Fitting a nanobody to an acidic helix and its neighboring loops

A surface that mixes acidic and hydrophobic side chains poses a chemical problem: a binder must cover the oily groups without stranding the charges away from water or a polar partner. This site on a bacterial DNA methyltransferase was such a surface, with glutamate and aspartate beside leucine, valine and methionine on a helix, flanked by loops containing proline and glycine.

Target sequence: MDQEKTIGFSELVRSAVKRIPRGRVATYGQIAKLAGNPRAARGVVWILHSSSGKHGLPWHRVINSRGVIALKPGTGLEEQVMRLVDEGVRVEPGGRVDLKKYQWAD

Starting nanobody sequence: QVQLQESGGGLVQAGGSLRLSCAASGSGFNPSIMGWYRQAPGKQREFVAISAGGRTKYAGSVKGRFTISRDNAKNTVYLQMNSLEPEDTAVYYCNVWDTKGYYWGQGTQVTVSA

Backbone model:
């Protein structure tokens, strides 16, 4: 494994995610692009899963490109929904968020 | 299949109270998210309350007046509505979410007269 690329990309992802404003959302692809690799959205998912708790990341503000929370019940869905609602983000049933209204204009 | 049955709606004077119930049926169904939404005539459906992961949240317009609760043994969620106002008049829908998708009830009418 290329440790230098992993450390560099992971840190850029965490930095970008920390910049998402309260009450806004970003897509995984948007974060990957900000971290210098627009094709690495799966890498963003992995980084958020593996390091959000340790770094206190607002991981709940990251959703898929269709504006949908991709987590399933029992895997963090409930927490993500509740954190977004607490910030004033409208979460429709099915986990849908209106990106036109809530997406971060980075 | 999952079926949702709302009950407890009706006509009430301003300042009054109602308790809505939403029972989920369909043997083996155990939703982790339950919520209440409402739709007034000519308006979009709006969020009212949600219960998920042992926590609750409310729309600002109902906070302090409405209380969501659950009876896990009966697979039922409730909405206690106090200090009702004419602006609370709407059809109230419950919604549940499980691993296969999400389901809506048919709605119960709440009418608050001045």
């Amino acid at each position: 494994m290329d440790q230098e690329k992993t450390i560099g990309f992971s840190e850029l992802v965490r930095s970008a995610v920390k910049r998402i404003p309260r009450g806004r959302v970003a897509t995984y692809g948007q974060i990957a692009k900000l971290a210098g690799n627009p094709r690495a959205a799966r890498g963003v998912v992995w980084i958020l899963h593996s390091s959000s708790g340790k770094h206190g990341l607002p991981w709940h503000r990251v959703i898929n490109s269709r504006g949908v929370i991709a987590l399933k019940p029992g895997t963090g869905l409930e927490e993500q929904v509740m954190r977004l609602v607490d910030e004033g983000v409208r979460v429709e049933p099915g986990g849908r968020v209106d990106l036109k209204k809530y997406q971060w204009a980075d | 299949q999952v079926q949702l049955q709302e009950s407890g709606g009706g006509l009430v004077q301003a300042g009054g109270s109602l308790r809505l119930s939403c029972a989920a049926s369909g043997s083996g169904f155990n939703p982790s998210i339950m919520g209440w939404y409402r739709q007034a005539p000519g308006k979009q459906r709006e969020f009212v309350a949600i219960s998920a992961g042992g926590r609750t949240k409310y729309a600002g317009s109902v906070k302090g007046r409405f209380t969501i609760s659950r009876d896990n043994a009966k697979n039922t969620v409730y909405l206690q509505m106090n200090s009702l106002e004419p602006e609370d008049t709407a059809v109230y829908y419950c919604n549940v979410w499980d691993t296969k998708g999400y389901y809506w009830g048919q709605g119960t009418q709440v009418t608050v007269s001045a």

All structures were computed models, and all binding outcomes were predictions drawn from them, not measurements. Each trial edited the parent sequence, meaning the best nanobody up to that point, in its framework or its binding loops, CDR1 to CDR3.

Trial 1 combined Ile50Tyr in CDR2 with Asn95Phe in CDR3, replacing residues that rested against target Met82 and Pro93, respectively. Binding after these edits was predicted to be weaker, and the parent sequence stood. The variant could not be placed reliably, though the added rings may have crowded the interface.

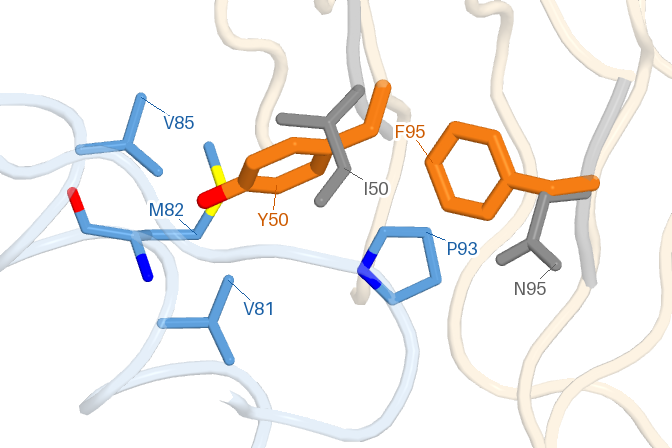
Ile50Tyr and Asn95Phe are overlaid on the parent's pose, with old side chains gray, new ones orange, and target Val81, Met82, Val85 and Pro93 blue. Only one of the repeated predictions is pictured each time, with dashes for its possible hydrogen bonds; the discussion ignores those that don't recur across predictions.

Trial 2 made Tyr102Asp in CDR3, where tyrosine lay against target Pro93 and Gly94. This variant's modeled binding was stronger, and it became the parent sequence. Asp102 still touched Pro93 and formed a salt bridge with target Arg96, a charge pairing that probably helped. Packing also shifted elsewhere, with binder Trp97 reaching target Val91 and binder Thr99 reaching target Leu77.

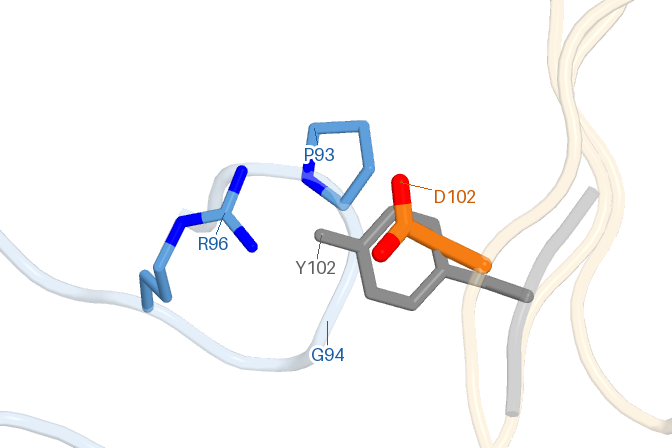
Tyr102Asp is shown with target Pro93, Gly94 and Arg96.

Trial 3 paired Thr99Val with Asp102Phe, changing the threonine on target Leu77 and the aspartate bridged to target Arg96. Compared with the parent sequence, the pair was predicted to reduce affinity and was dropped. Val99 only grazed target Pro73, while Phe102 covered target Pro93 and Gly94. Ring packing seemed a poor exchange for the salt bridge, although either edit could have been responsible.

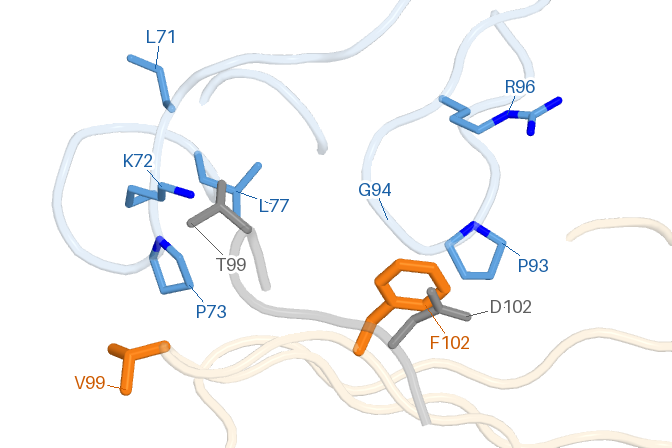
Asp102Phe and Thr99Val appear with target residues including Pro73, Leu77, Pro93 and Arg96.

Trial 4 introduced Ser32Lys in CDR1 and Ile50Val. The serine hydrogen-bonded to target Glu78, and the isoleucine touched target Met82. Predicted affinity went sharply down, and neither edit was kept. No dependable pose emerged, but lysine, despite its complementary charge, may have been too long to replace serine.

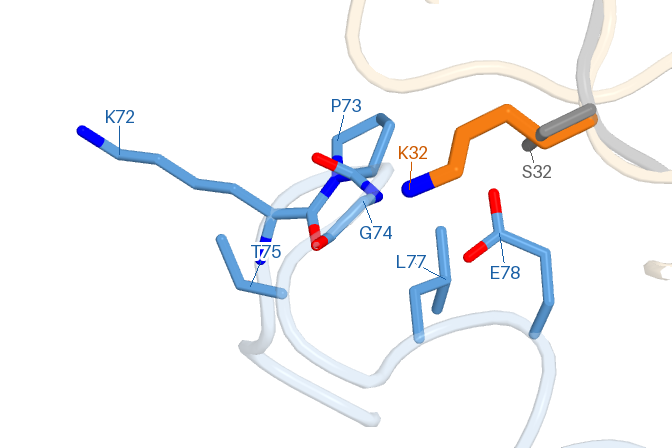
Ser32Lys is overlaid on the parent's pose near target Lys72, Pro73, Leu77 and Glu78.

Trial 5 tried Ser32Asn with Arg55Ile in CDR2, altering the serine bonded to target Glu78 and an arginine lying against target Met82. Binding afterward was computed to be far weaker, so both were discarded. The geometry was uncertain; perhaps asparagine's amide could not reproduce the hydrogen bond of the shorter serine.

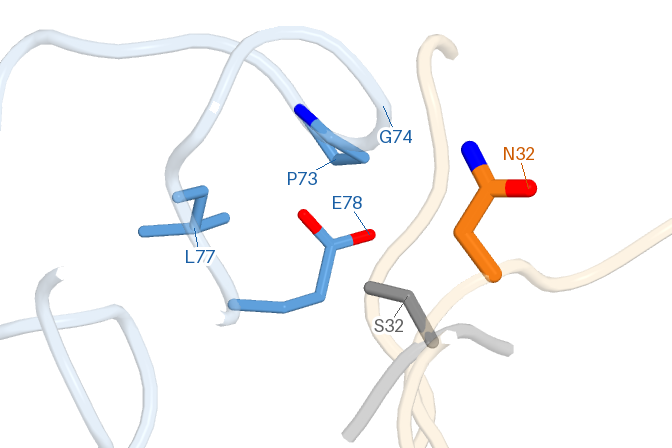
Ser32Asn is shown with target Pro73, Gly74, Leu77 and Glu78.

Trial 6 made Arg55Gly and Lys57Arg in CDR2. The arginine had touched target Met82, while the lysine met target Val85 and formed a salt bridge with target Asp86. This variant's predicted binding fell below that of the parent sequence, which stayed. Arg57 kept those contacts and added Met82, but Gly55 scarcely reached that methionine and binder Ile50 lost it. Poorer coverage of the methionine was a plausible cost.

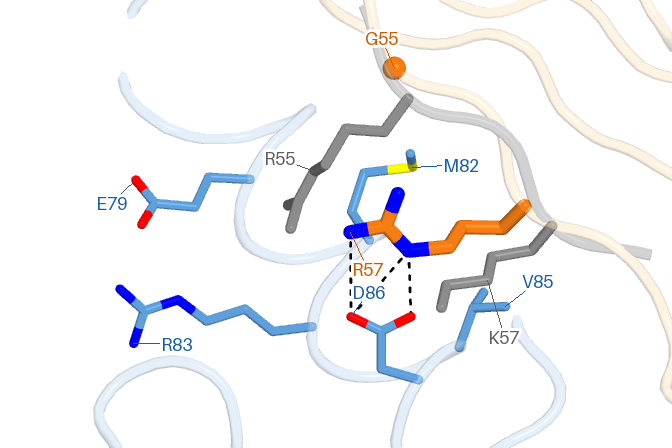
Lys57Arg and Arg55Gly appear with target Glu79, Met82, Arg83, Val85 and Asp86.

Trial 7 made Gly53Asp, at a CDR2 glycine that just brushed target Glu78. Relative to the parent sequence, the edit was predicted to lower affinity and was set aside. Its contacts could not be assigned, but repulsion between neighboring carboxylates, or loss of glycine's backbone freedom, could explain the result.

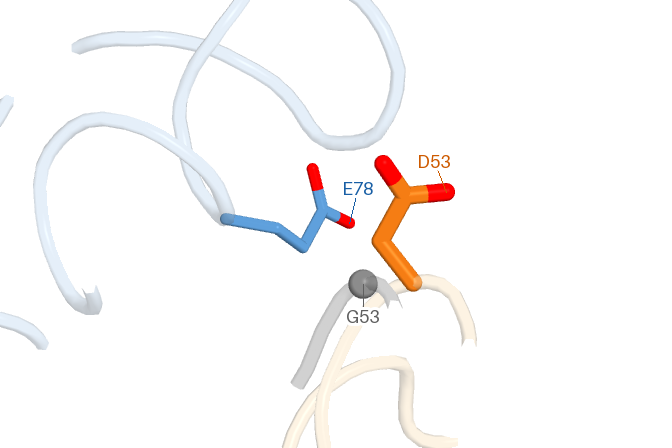
Gly53Asp is shown beside target Glu78.

Trial 8 combined Ser32Asp and Thr99Ala, at positions contacting target Glu78 and Leu77, respectively. The affinity prediction went down, leaving the parent sequence unchanged. The model gave no trustworthy placement. An acid facing Glu78 may have been unfavorable, and alanine offered less surface for packing.

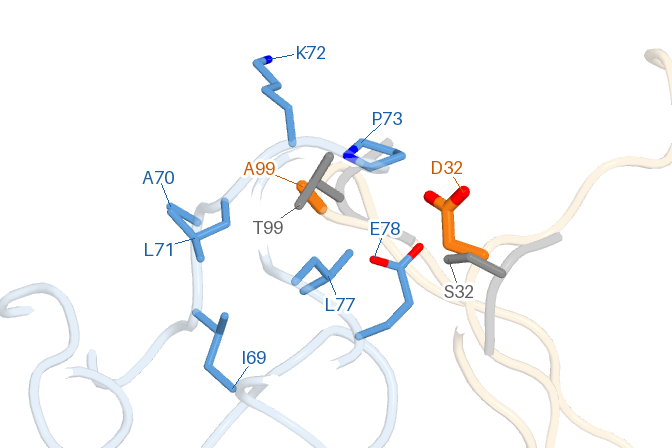
Ser32Asp and Thr99Ala appear with target residues including Pro73, Leu77 and Glu78.

Trial 9 paired Ser32Phe with Arg55Met, again replacing partners of target Glu78 and Met82. Binding after these edits was expected to be far weaker, and they were dropped. The pose was unresolved. Phenylalanine could not supply serine's hydrogen bond and methionine removed a positive charge near an acidic helix, so both may have contributed.

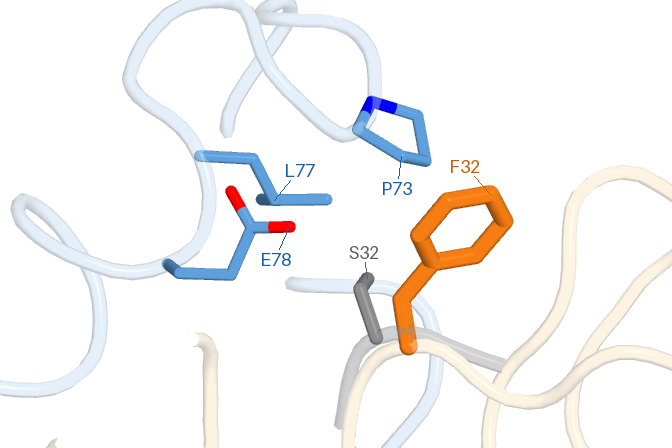
Ser32Phe is shown with target Pro73, Leu77 and Glu78.

Trial 10 introduced Lys57Asn and Thr99Ser, where lysine engaged target Val85 and Asp86 and threonine touched target Leu77. This variant's modeled binding exceeded that of the parent sequence, and both edits were carried forward. Asn57 stayed against Val85 and exchanged the Asp86 salt bridge for a hydrogen bond. Ser99 only skimmed target Leu71, Lys72, Pro73 and Leu77. These contacts did not readily explain the gain.

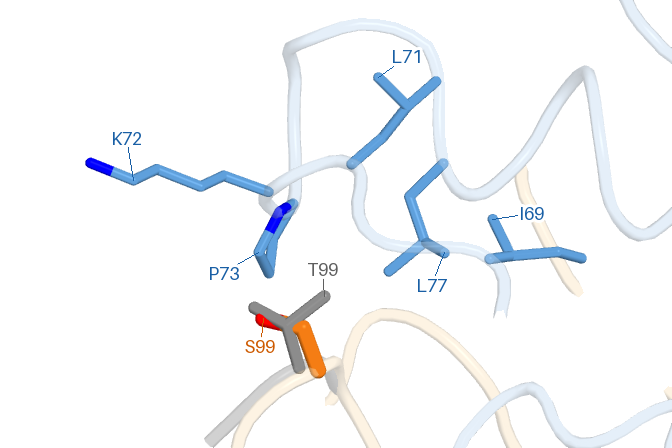
Thr99Ser appears with target Ile69, Leu71, Lys72, Pro73 and Leu77.

Trial 11 made Asn30Ser, at a CDR1 position without lasting target contact, and Asn95Val, against target Pro93. Compared with the parent sequence, the pair was predicted to enhance affinity and was adopted. Ser30 remained unengaged, Val95 kept the proline contact, and binder framework Tyr37 gained a hydrogen bond to target Glu92. Compact, nonpolar valine may have suited the proline better than asparagine or bulky phenylalanine, though it was never tested alone.

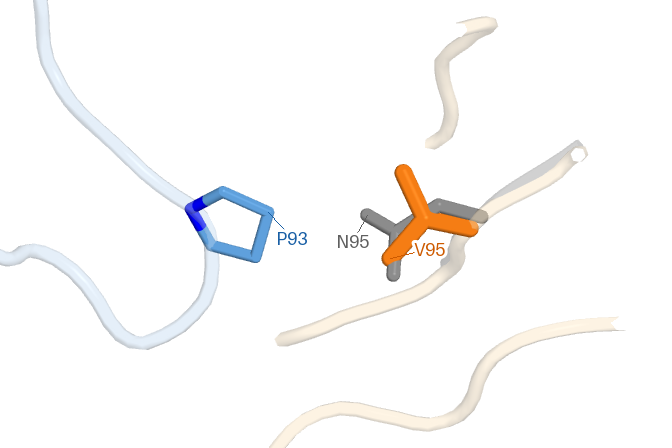
Asn95Val is shown beside target Pro93.

Trial 12 combined Pro31Leu in CDR1 with Lys100Met in CDR3, where neither original residue touched the target consistently. Predicted affinity went up, making this the parent sequence. Neither replacement made steady contact, but binder Ser30 now met target Pro73, while binder Ile33 left target Val81. Any benefit was probably indirect, perhaps through loop shape.

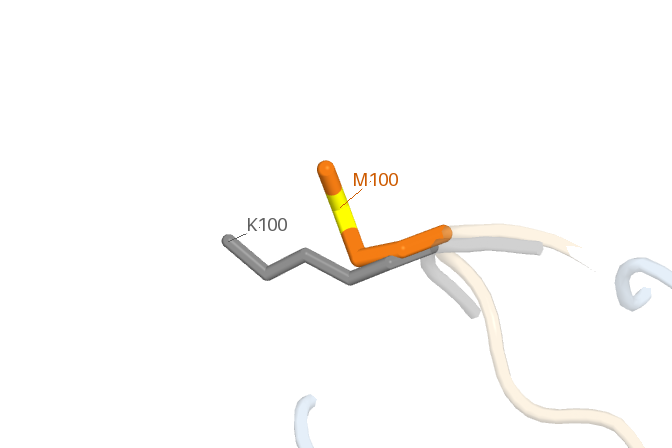
Lys100Met is shown with no target residue close enough to draw.

Trial 13 tried Trp97Leu and Ser99Tyr in CDR3. The tryptophan lay across target Val81 and the loop from Val91 to Gly95, while the serine now touched target Ala70 and hydrogen-bonded to the backbone of target Leu71. Binding afterward was predicted to be far weaker, and the pair was rejected. No reliable pose was found; leucine may have left a gap where tyrosine added crowding nearby.

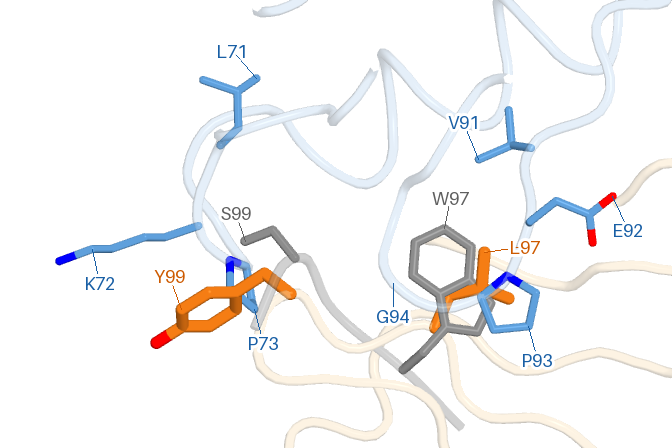
Trp97Leu and Ser99Tyr appear with target Leu71 to Pro73 and Val91 to Gly94.

Trial 14 made Asp98Pro, at a CDR3 residue resting on target Pro73. This variant's computed binding was weaker than that of the parent sequence, which was retained. Pro98 had no steady contact, and binder Ser99 lost both target Ala70 and its backbone hydrogen bond. Proline's rigidity probably reshaped the loop, outweighing gains that included a salt bridge from binder Arg55 to target Glu79.

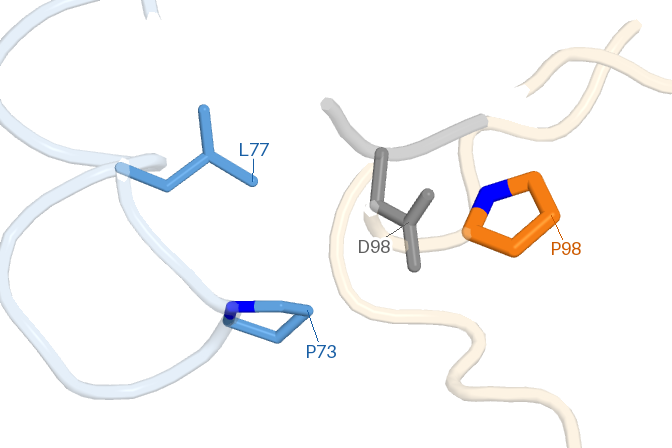
Asp98Pro is shown with target Pro73 and Leu77.

Trial 15 paired Trp97Thr with Ser99Val, replacing the ring on the target's Pro93 loop and the serine bonded to target Leu71. Against the parent sequence, these edits were predicted to reduce affinity greatly and were discarded. Their contacts were uncertain, but threonine probably covered too little surface, and valine lacked a hydroxyl.

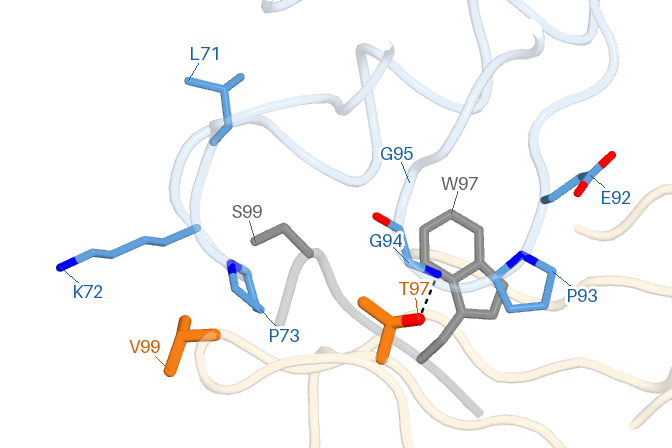
Trp97Thr and Ser99Val appear with target Leu71 to Pro73 and Glu92 to Gly95.

Trial 16 introduced Ile50Val, against target Met82, and Ser99Lys, where serine met target Ala70 and Leu71. The affinity prediction went steeply down, and the parent sequence stood. Val50 still touched Met82. Lys99 lay on target Pro73 instead of serine's partners, while binder Ser30 and Asp98 lost that proline. This suggested disruption by the long lysine, without excluding a cost from valine.

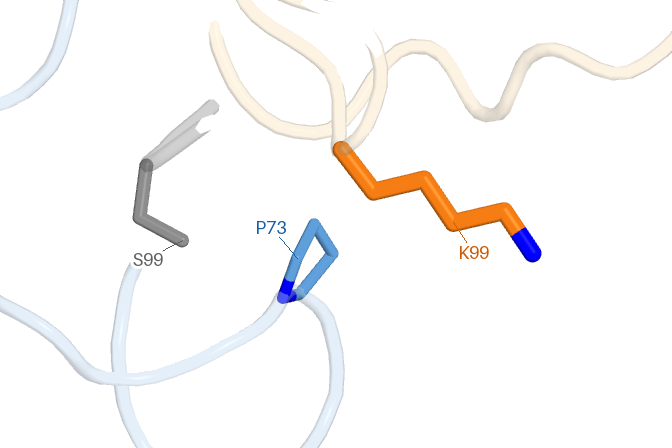
Ser99Lys is shown near target Pro73, with the parent overlaid on the variant's pose.

Trial 17 combined Arg55His and Asp102Ala. The arginine now touched target Met82 and formed a salt bridge with target Asp86, while the aspartate touched target Pro93 without its earlier bridge. Binding after these edits was predicted to be far weaker, and neither was kept. With no credible pose, the loss of arginine's reach and charge was only a possible cause.

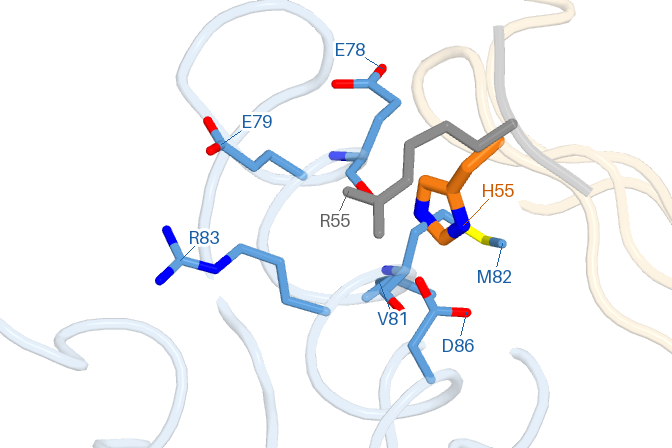
Arg55His is overlaid on the parent's pose near target Glu78, Glu79, Met82 and Asp86.

The best design came from trial 12 and was predicted to bind far better than the starting nanobody. It carried Asn30Ser, Pro31Leu, Lys57Asn, Asn95Val, Thr99Ser, Lys100Met and Tyr102Asp.

Final sequence: QVQLQESGGGLVQAGGSLRLSCAASGSGFSLSIMGWYRQAPGKQREFVAISAGGRTNYAGSVKGRFTISRDNAKNTVYLQMNSLEPEDTAVYYCVVWDSMGDYWGQGTQVTVSA

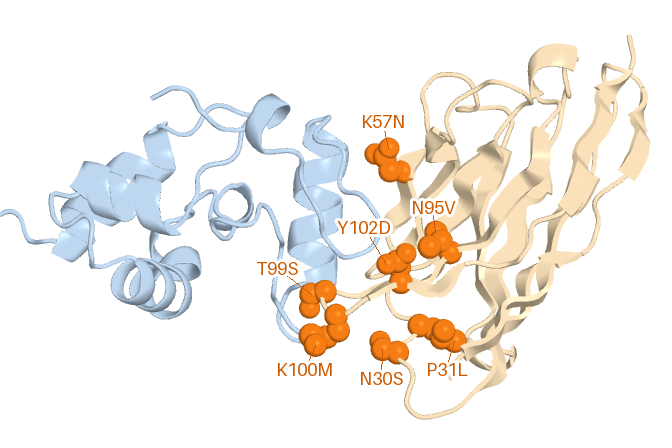
The final complex shows the target in pale blue and the binder in pale orange, with changed side chains as orange spheres.

Along the target helix, the predictions favored small, polar binder Ser32 facing target Glu78, binder Ile50 and Arg55 covering target Met82, and Arg55 and binder Asn57 offering charge and a hydrogen bond to target Asp86. Around target Pro93, they favored the binder's broad Trp97 ring, compact Val95 and acidic Asp102, supported by framework Tyr37 and Trp104. Near the backbone of target Leu71, they favored a small hydroxyl side chain at binder position 99.

Because most edits came in pairs, these preferences remained inferences, and only Tyr102Asp was a gain in isolation. On the binder, the predictions argued against replacing Ser32 or Arg55, shrinking Trp97, adding bulk at 95 or 99, placing an acid at 53, or stiffening CDR3 with proline at 98.